The target was pyridoxamine 5'-phosphate oxidase from Heliobacterium.

Target sequence: MKEAIEFLNAHKTGCFATVENGKPRVRPWAFMLEDGGKFWFCTANNKDVYRQLKENPHMEFTSWEVFTIFRISGEVKFSQDIEMKKKILEENPGLKSLYGANDPVFEIFYLEHGNISFAGKTYEF

Starting minibinder, the first template: MSEELRKKIGQSLRIALAHRMSDNEEPYTEKNFEKGLKSFRKTAREVFGGEAKELGDEDLLEMLSKN

Every structure and outcome described here came from a model's prediction, and none from an experiment.

## Design 1: positions 14 and 48

The binder received two swaps, R to H at position 14 and F to M at position 48. The predicted outcome was a loss of affinity. H14, like the arginine before it, only grazed target T13, while M48 gave up a faint contact with target P93. Hydrogen bonds from binder Q11, R20 and S22 also disappeared, so the cost may have been indirect. The starting sequence remained the template.

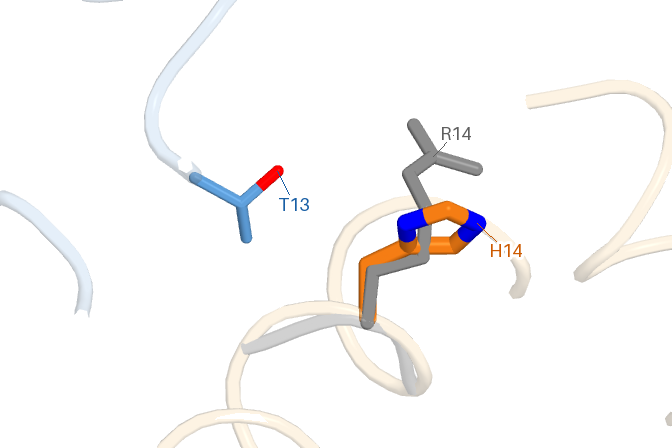
R to H at position 14 beside target T13, with the old side chain gray, the new one orange and target residues blue. These views use one predicted model apiece and draw its polar contacts as dashes; only those that persist from model to model count as bonds in the text.

## Design 2: positions 12 and 66

Introducing S to Q at position 12 and K to E at position 66 gave tighter predicted binding. In helix 1, Q12 kept the serine's hydrogen bond to the backbone of target G94 and added packing against target N92 and P93. Binder H19 also gained a hydrogen bond to the backbone of target A30. Position 66 had no lasting target contact, so glutamine's longer reach was the likelier cause. This design became the template.

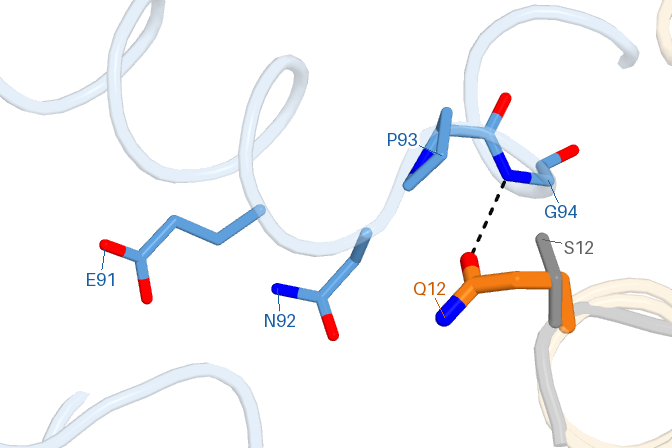
S to Q at position 12, with target E91, N92, P93 and G94.

## Design 3: positions 12, 32 and 39

Here Q to S at position 12, N to D at position 32 and S to T at position 39 were examined. Predicted binding was diminished. S12 only brushed target P93 and G94, losing the glutamine's packing and hydrogen bond. In helix 2, T39 rested against target S97 without the serine's bond to its backbone, and position 32 stayed outside the interface. The template was kept.

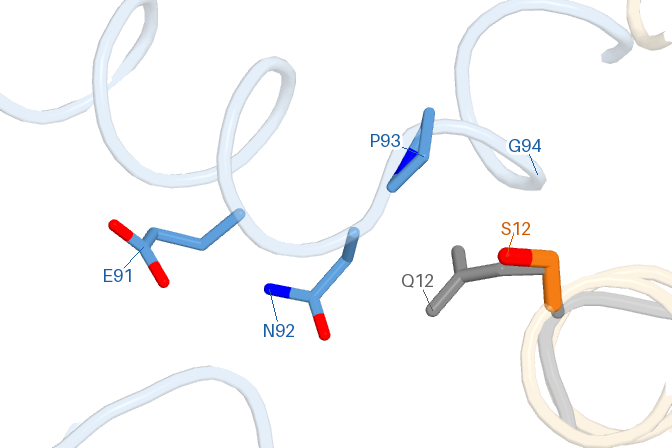
Q to S at position 12, with target E91 through G94.

## Design 4: positions 12 and 54

The binder with Q to S at position 12 and E to K at position 54 was predicted to be weaker than the template and was set aside. Serine again lost the hold on target N92, P93 and G94, while loop position 54 made no stable contact either way. The same loss alongside different companion swaps suggested that serine was too short for this site.

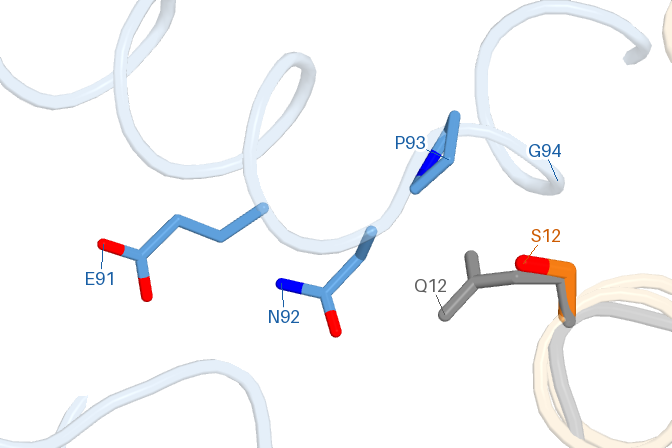
Q to S at position 12, near target N92, P93 and G94.

## Design 5: positions 14, 22 and 39

With R to S at position 14, S to V at position 22 and S to Y at position 39, binding was expected to be poorer. Binder S22, in the loop after helix 1, had nestled against target R27, P28 and W29; the branched valine lay against target K47 instead. Y39 lost the hydrogen bond to the backbone of target S97. A new bond from S14 to target T13 apparently did not compensate, and the template stood.

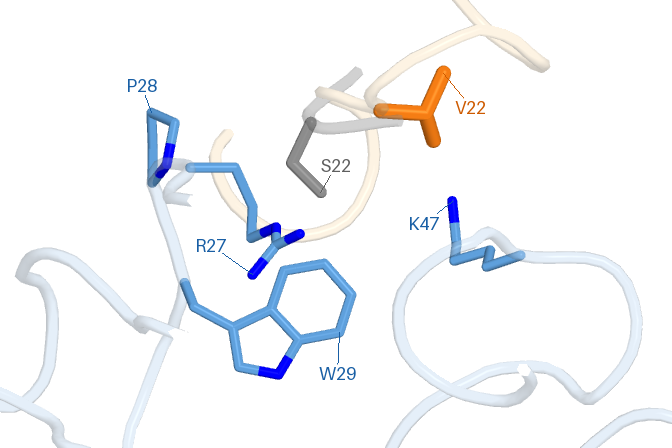
S to V at position 22, with target R27, P28, W29 and K47.

## Design 6: positions 12, 22 and 40

The swaps were Q to R at position 12, S to R at position 22 and F to M at position 40. The predicted outcome was a large loss of affinity, and none was kept. The binder could not be placed reliably, so its new contacts were unknown. Arginine at 22 may have brought bulk and positive charge too near target R27 and K47, but the replaced Q12 and F40 had also both touched target G94.

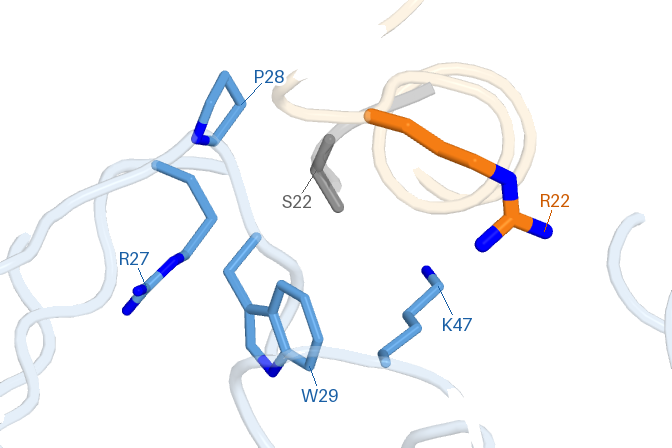
S to R at position 22, with target R27, P28, W29 and K47.

## Design 7: positions 16 and 23

Introducing A to L at position 16 and D to A at position 23 loosened predicted binding. Where A16 had sat against target G94, leucine reached target L98. A23 lost the aspartate's hydrogen bond to the backbone of target D48 and scarcely met target K47. Binder H19 also came away from target W29 and A30, perhaps because the larger leucine shifted helix 1. The template was unchanged.

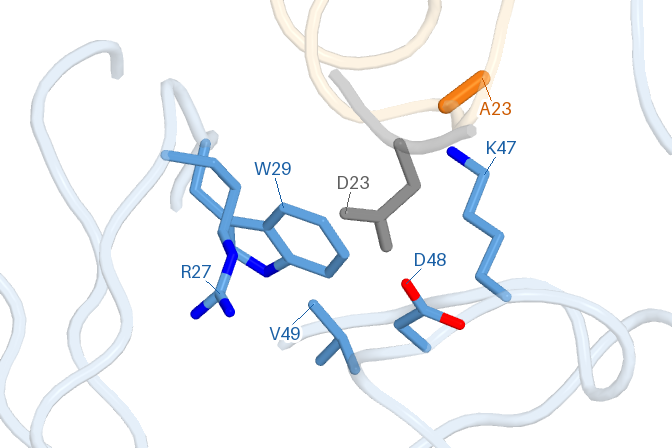
D to A at position 23, with target R27, W29, K47, D48 and V49.

## Design 8: positions 12, 16 and 47

This design examined Q to V at position 12, A to F at position 16 and V to Q at position 47. Predicted binding was greatly diminished, and the swaps were dropped. No dependable complex emerged to explain the result. All three template residues had packed around target P93 and G94, a close fit that plausibly could not absorb such changes in size and polarity.

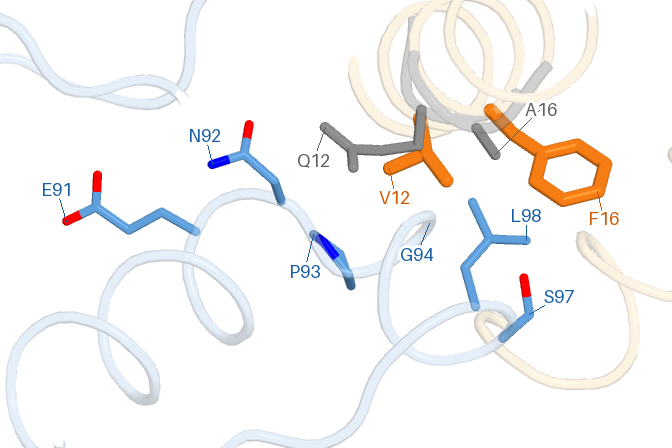
Q to V at position 12 and A to F at position 16, with target E91 through G94, S97 and L98.

## Design 9: positions 12, 20 and 22

The binder with Q to M at position 12, R to Y at position 20 and S to V at position 22 was predicted to be far weaker than the template, which was retained. Its placement was too uncertain to read contacts from. Binder Q12 and R20 had donated hydrogen bonds to the backbone of target G94 and S97, and replacing both may have released that helix, although no swap could be singled out.

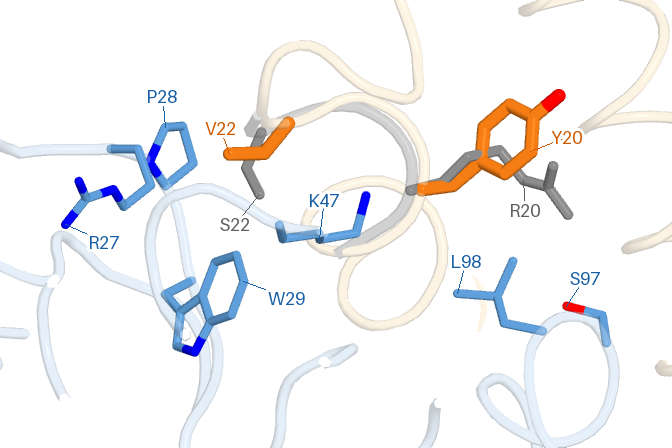
S to V at position 22 and R to Y at position 20, with target R27, P28, W29, K47, S97 and L98.

## Design 10: positions 12 and 23

With Q to L at position 12 and D to K at position 23, binding was expected to be much poorer. The model found no convincing arrangement, leaving only chemical inference. A leucine side chain could not hydrogen-bond to target G94, and lysine put a positive charge where aspartate had touched target K47. Neither swap went forward.

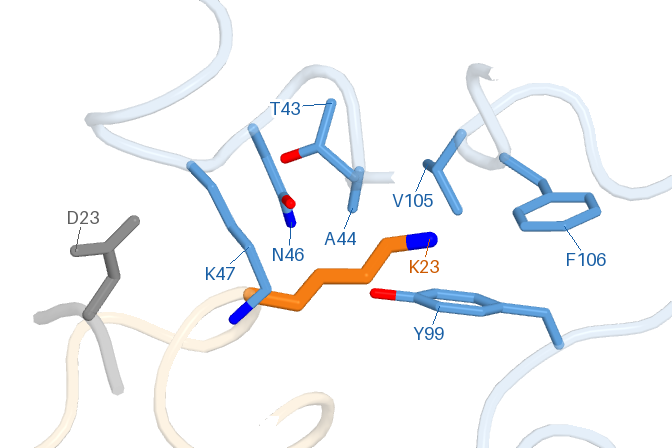
D to K at position 23, laid onto the earlier design's pose, with target T43, A44, N46, K47 and Y99.

## Design 11: positions 18 and 39

The swaps were A to L at position 18 and S to T at position 39. Predicted affinity was essentially unchanged. L18 kept the alanine's contact with target P28 and traded target W29 for T13, while T39 only skimmed target S97. Binder H19 and R20 lost hydrogen bonds to the target backbone, possibly offset by new packing from binder Q11 and F48. The template stayed.

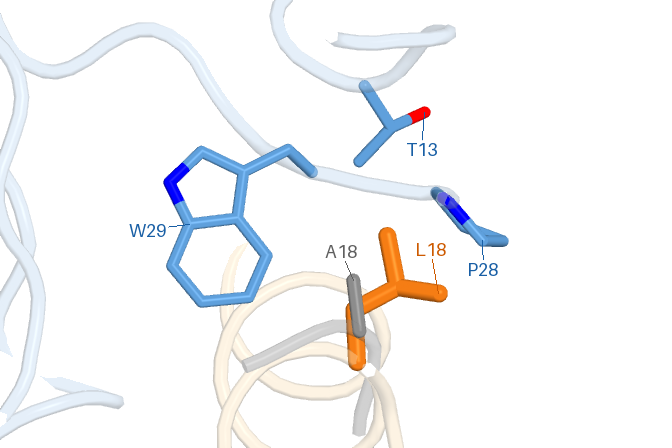
A to L at position 18, with target T13, P28 and W29.

## Design 12: positions 16 and 20

Introducing A to Q at position 16 and R to F at position 20 gave much looser predicted binding. Q16 added a hydrogen bond to the backbone of target G94, but F20 kept none of the arginine's contacts with target S97 and L98. Binder H19 left target W29 and A30, as in design 7, again suggesting that a larger residue at 16 disturbed the helix. Both swaps were discarded.

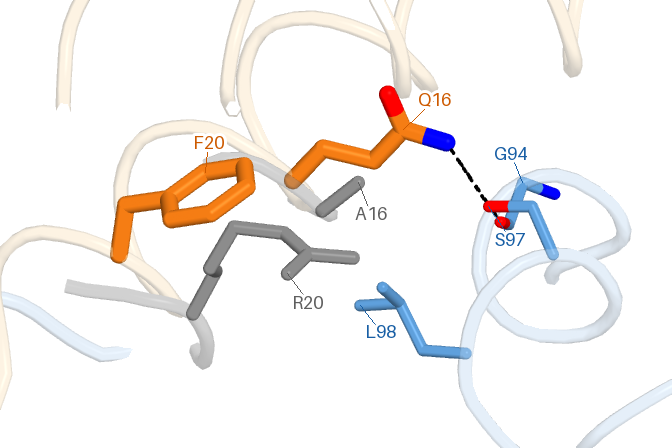
A to Q at position 16 and R to F at position 20, with target G94, S97 and L98.

## Design 13: positions 19 and 24

Here H to Q at position 19 and N to D at position 24 were examined. Predicted binding was enhanced. Q19 preserved the histidine's packing on target W29, A30 and L95, and hydrogen-bonded to the backbone of target C42 as well as A30. D24 exchanged a hydrogen bond to target D48 for contact between like charges, ordinarily unfavorable. The flexible amide at 19 thus seemed the likelier benefit, though both swaps entered the new template.

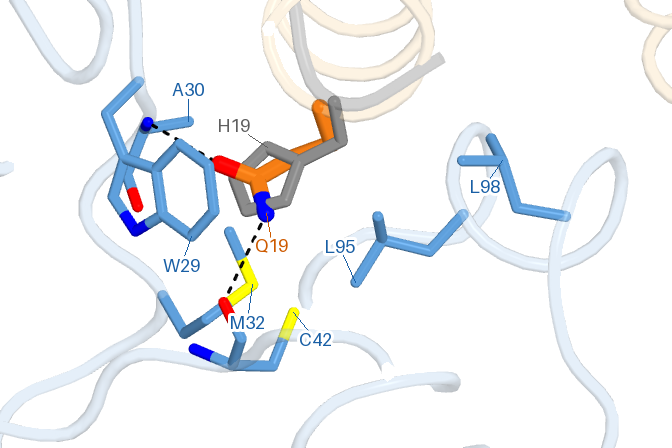
H to Q at position 19, with target W29, A30, M32, C42, L95 and L98.

## Design 14: positions 25, 35 and 39

The binder with E to S at position 25, K to E at position 35 and S to K at position 39 was predicted to be stronger than the template and replaced it. S25 removed a negative charge near target D48, which may have eased repulsion from a binder loop already carrying D23 and D24. Position 35 had no persistent target contact. The gain came even though binder positions 39 and 20 both lost hydrogen bonds to the backbone of target S97.

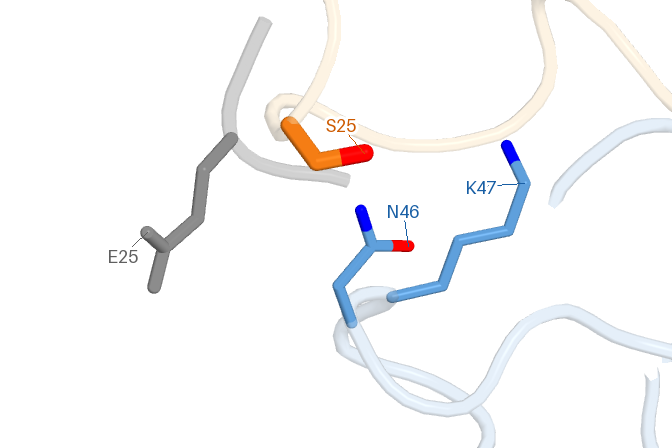
E to S at position 25, with the old binder laid onto the new pose, beside target N46 and K47.

## Design 15: positions 41, 48 and 65

With R to L at position 41, F to Y at position 48 and S to K at position 65, binding was expected to be comparable. Positions 41 and 65 lay outside the interface, and tyrosine met target P93 as lightly as phenylalanine had. Contacts shifted around binder Q19, M21 and S22 with little apparent net effect. The template was kept.

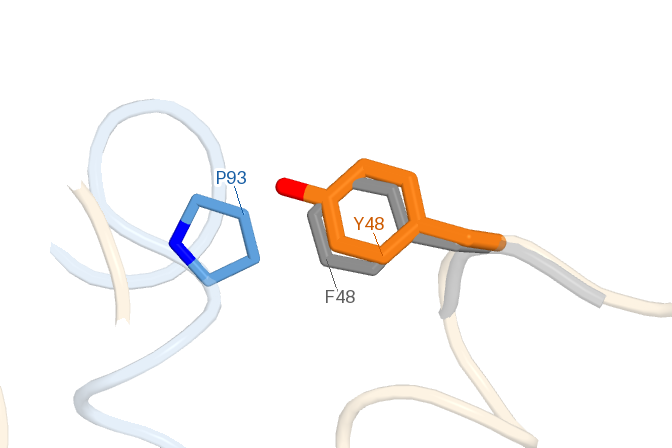
F to Y at position 48, with target P93.

## Design 16: positions 34 and 48

The swaps were E to K at position 34 and F to Y at position 48. The prediction was no appreciable change in affinity. The charge reversal in helix 2 had no steady partner on the target, and the added hydroxyl at 48 found no hydrogen bond there. Neither swap was adopted.

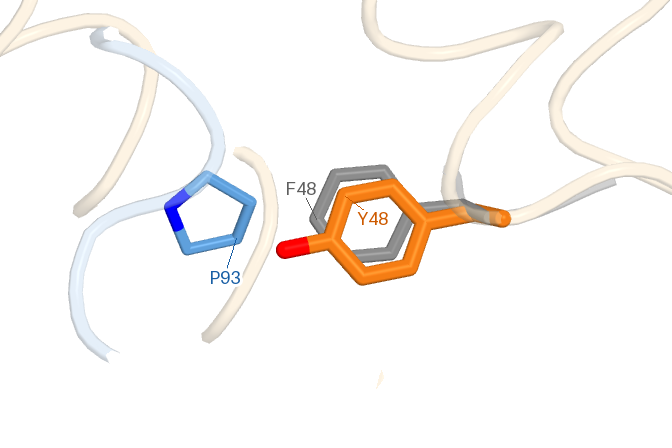
F to Y at position 48, next to target P93.

## Design 17: positions 26, 48 and 61

Introducing E to K at position 26, F to Y at position 48 and L to K at position 61 left predicted binding steady. Neither lysine engaged the target, and Y48 remained at the edge of target P93. Binder Q19 lost its contacts with target W29 and A30, while binder R20 and S22 gained hydrogen bonds to target S97 and K47. These changes may have balanced out, and the template stood.

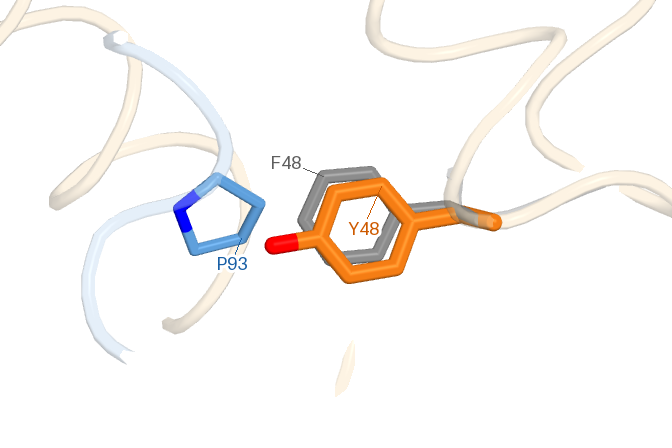
Target P93 beside the swap of F to Y at position 48.

## Design 18: positions 12, 20 and 43

This design examined Q to E at position 12, R to S at position 20 and T to I at position 43. Predicted binding was diminished. E12 reproduced the glutamine's contacts, though with a negative charge, and S20 still touched target L98. I43 stayed against target K96 and S97 but lost the threonine's hydrogen bond to the S97 backbone. The missing hydroxyl or the altered charges could have been responsible, and the template was retained.

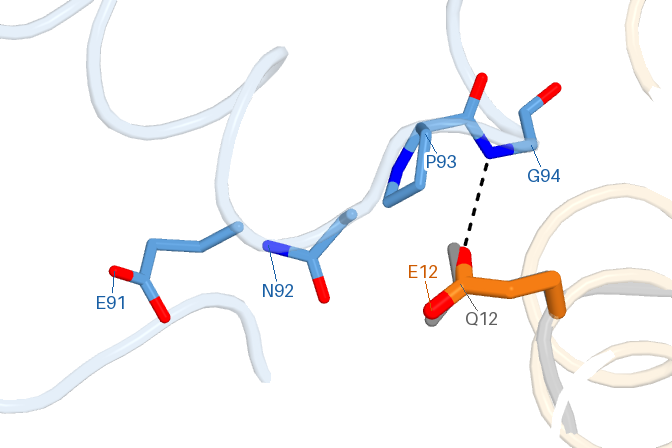
Q to E at position 12, with target E91, N92, P93 and G94.

## Design 19: positions 19 and 20

The binder with Q to E at position 19 and R to K at position 20 was predicted to be weaker than the template and was not kept. E19 left target W29, A30 and C42 for a salt bridge with target K47 and a hydrogen bond to target Y99, while K20 hardly reached target L98. A carboxylate cannot donate hydrogen bonds as an amide does and is costly to bury, which may have outweighed its new partners.

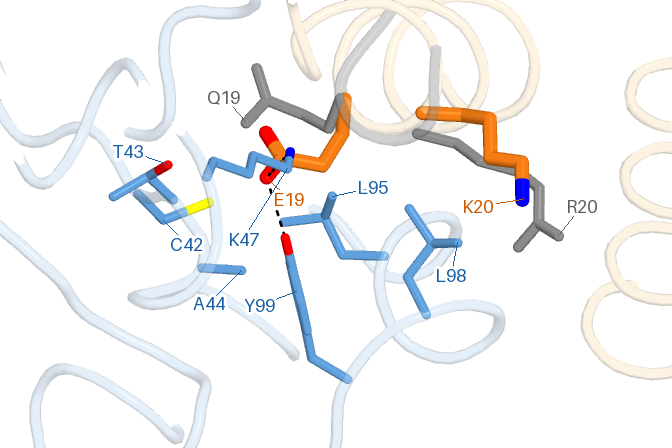
Q to E at position 19 and R to K at position 20, with target C42, K47, L95, L98 and Y99.

## What the predictions favored

Design 14 was the best overall, with far better predicted binding than the start and a confidently modelled interface. It carried Q12 and E66 from design 2, Q19 and D24 from design 13, and its own S25, E35 and K39.

Final sequence: MSEELRKKIGQQLRIALAQRMSDDSEPYTEKNFEEGLKKFRKTAREVFGGEAKELGDEDLLEMLSEN

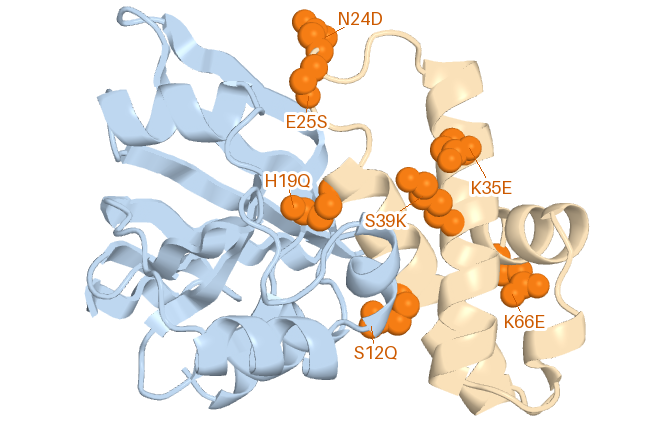
The whole final complex, with the target pale blue, the binder pale orange and side chains that differ from the start as orange spheres.

Binder helix 1 carried most of the interface. The predictions favored glutamine at positions 12 and 19, where a long, neutral side chain could both pack and hydrogen-bond to the target backbone, at G94 for the first and A30 and C42 for the second. Between them, hydrophobic I15, never varied, lay on target K12, A30 and L95. Also favored were small residues at 16 and 22, arginine at 20 against target L98, and aspartate at 23 beside target K47. From helix 2, F40, T43 and V47 supported the interface along target P93 to S97.

Because swaps always came in groups, these preferences remained inferences. Within that limit, the predictions argued against short, hydrophobic or charged residues at 12, an acid at 19, bulk at 16 or 22, replacing R20 or D23, and an extra negative charge at 25 near target D48. Leucine at 18 and tyrosine at 48 appeared tolerated, but brought no predicted gain.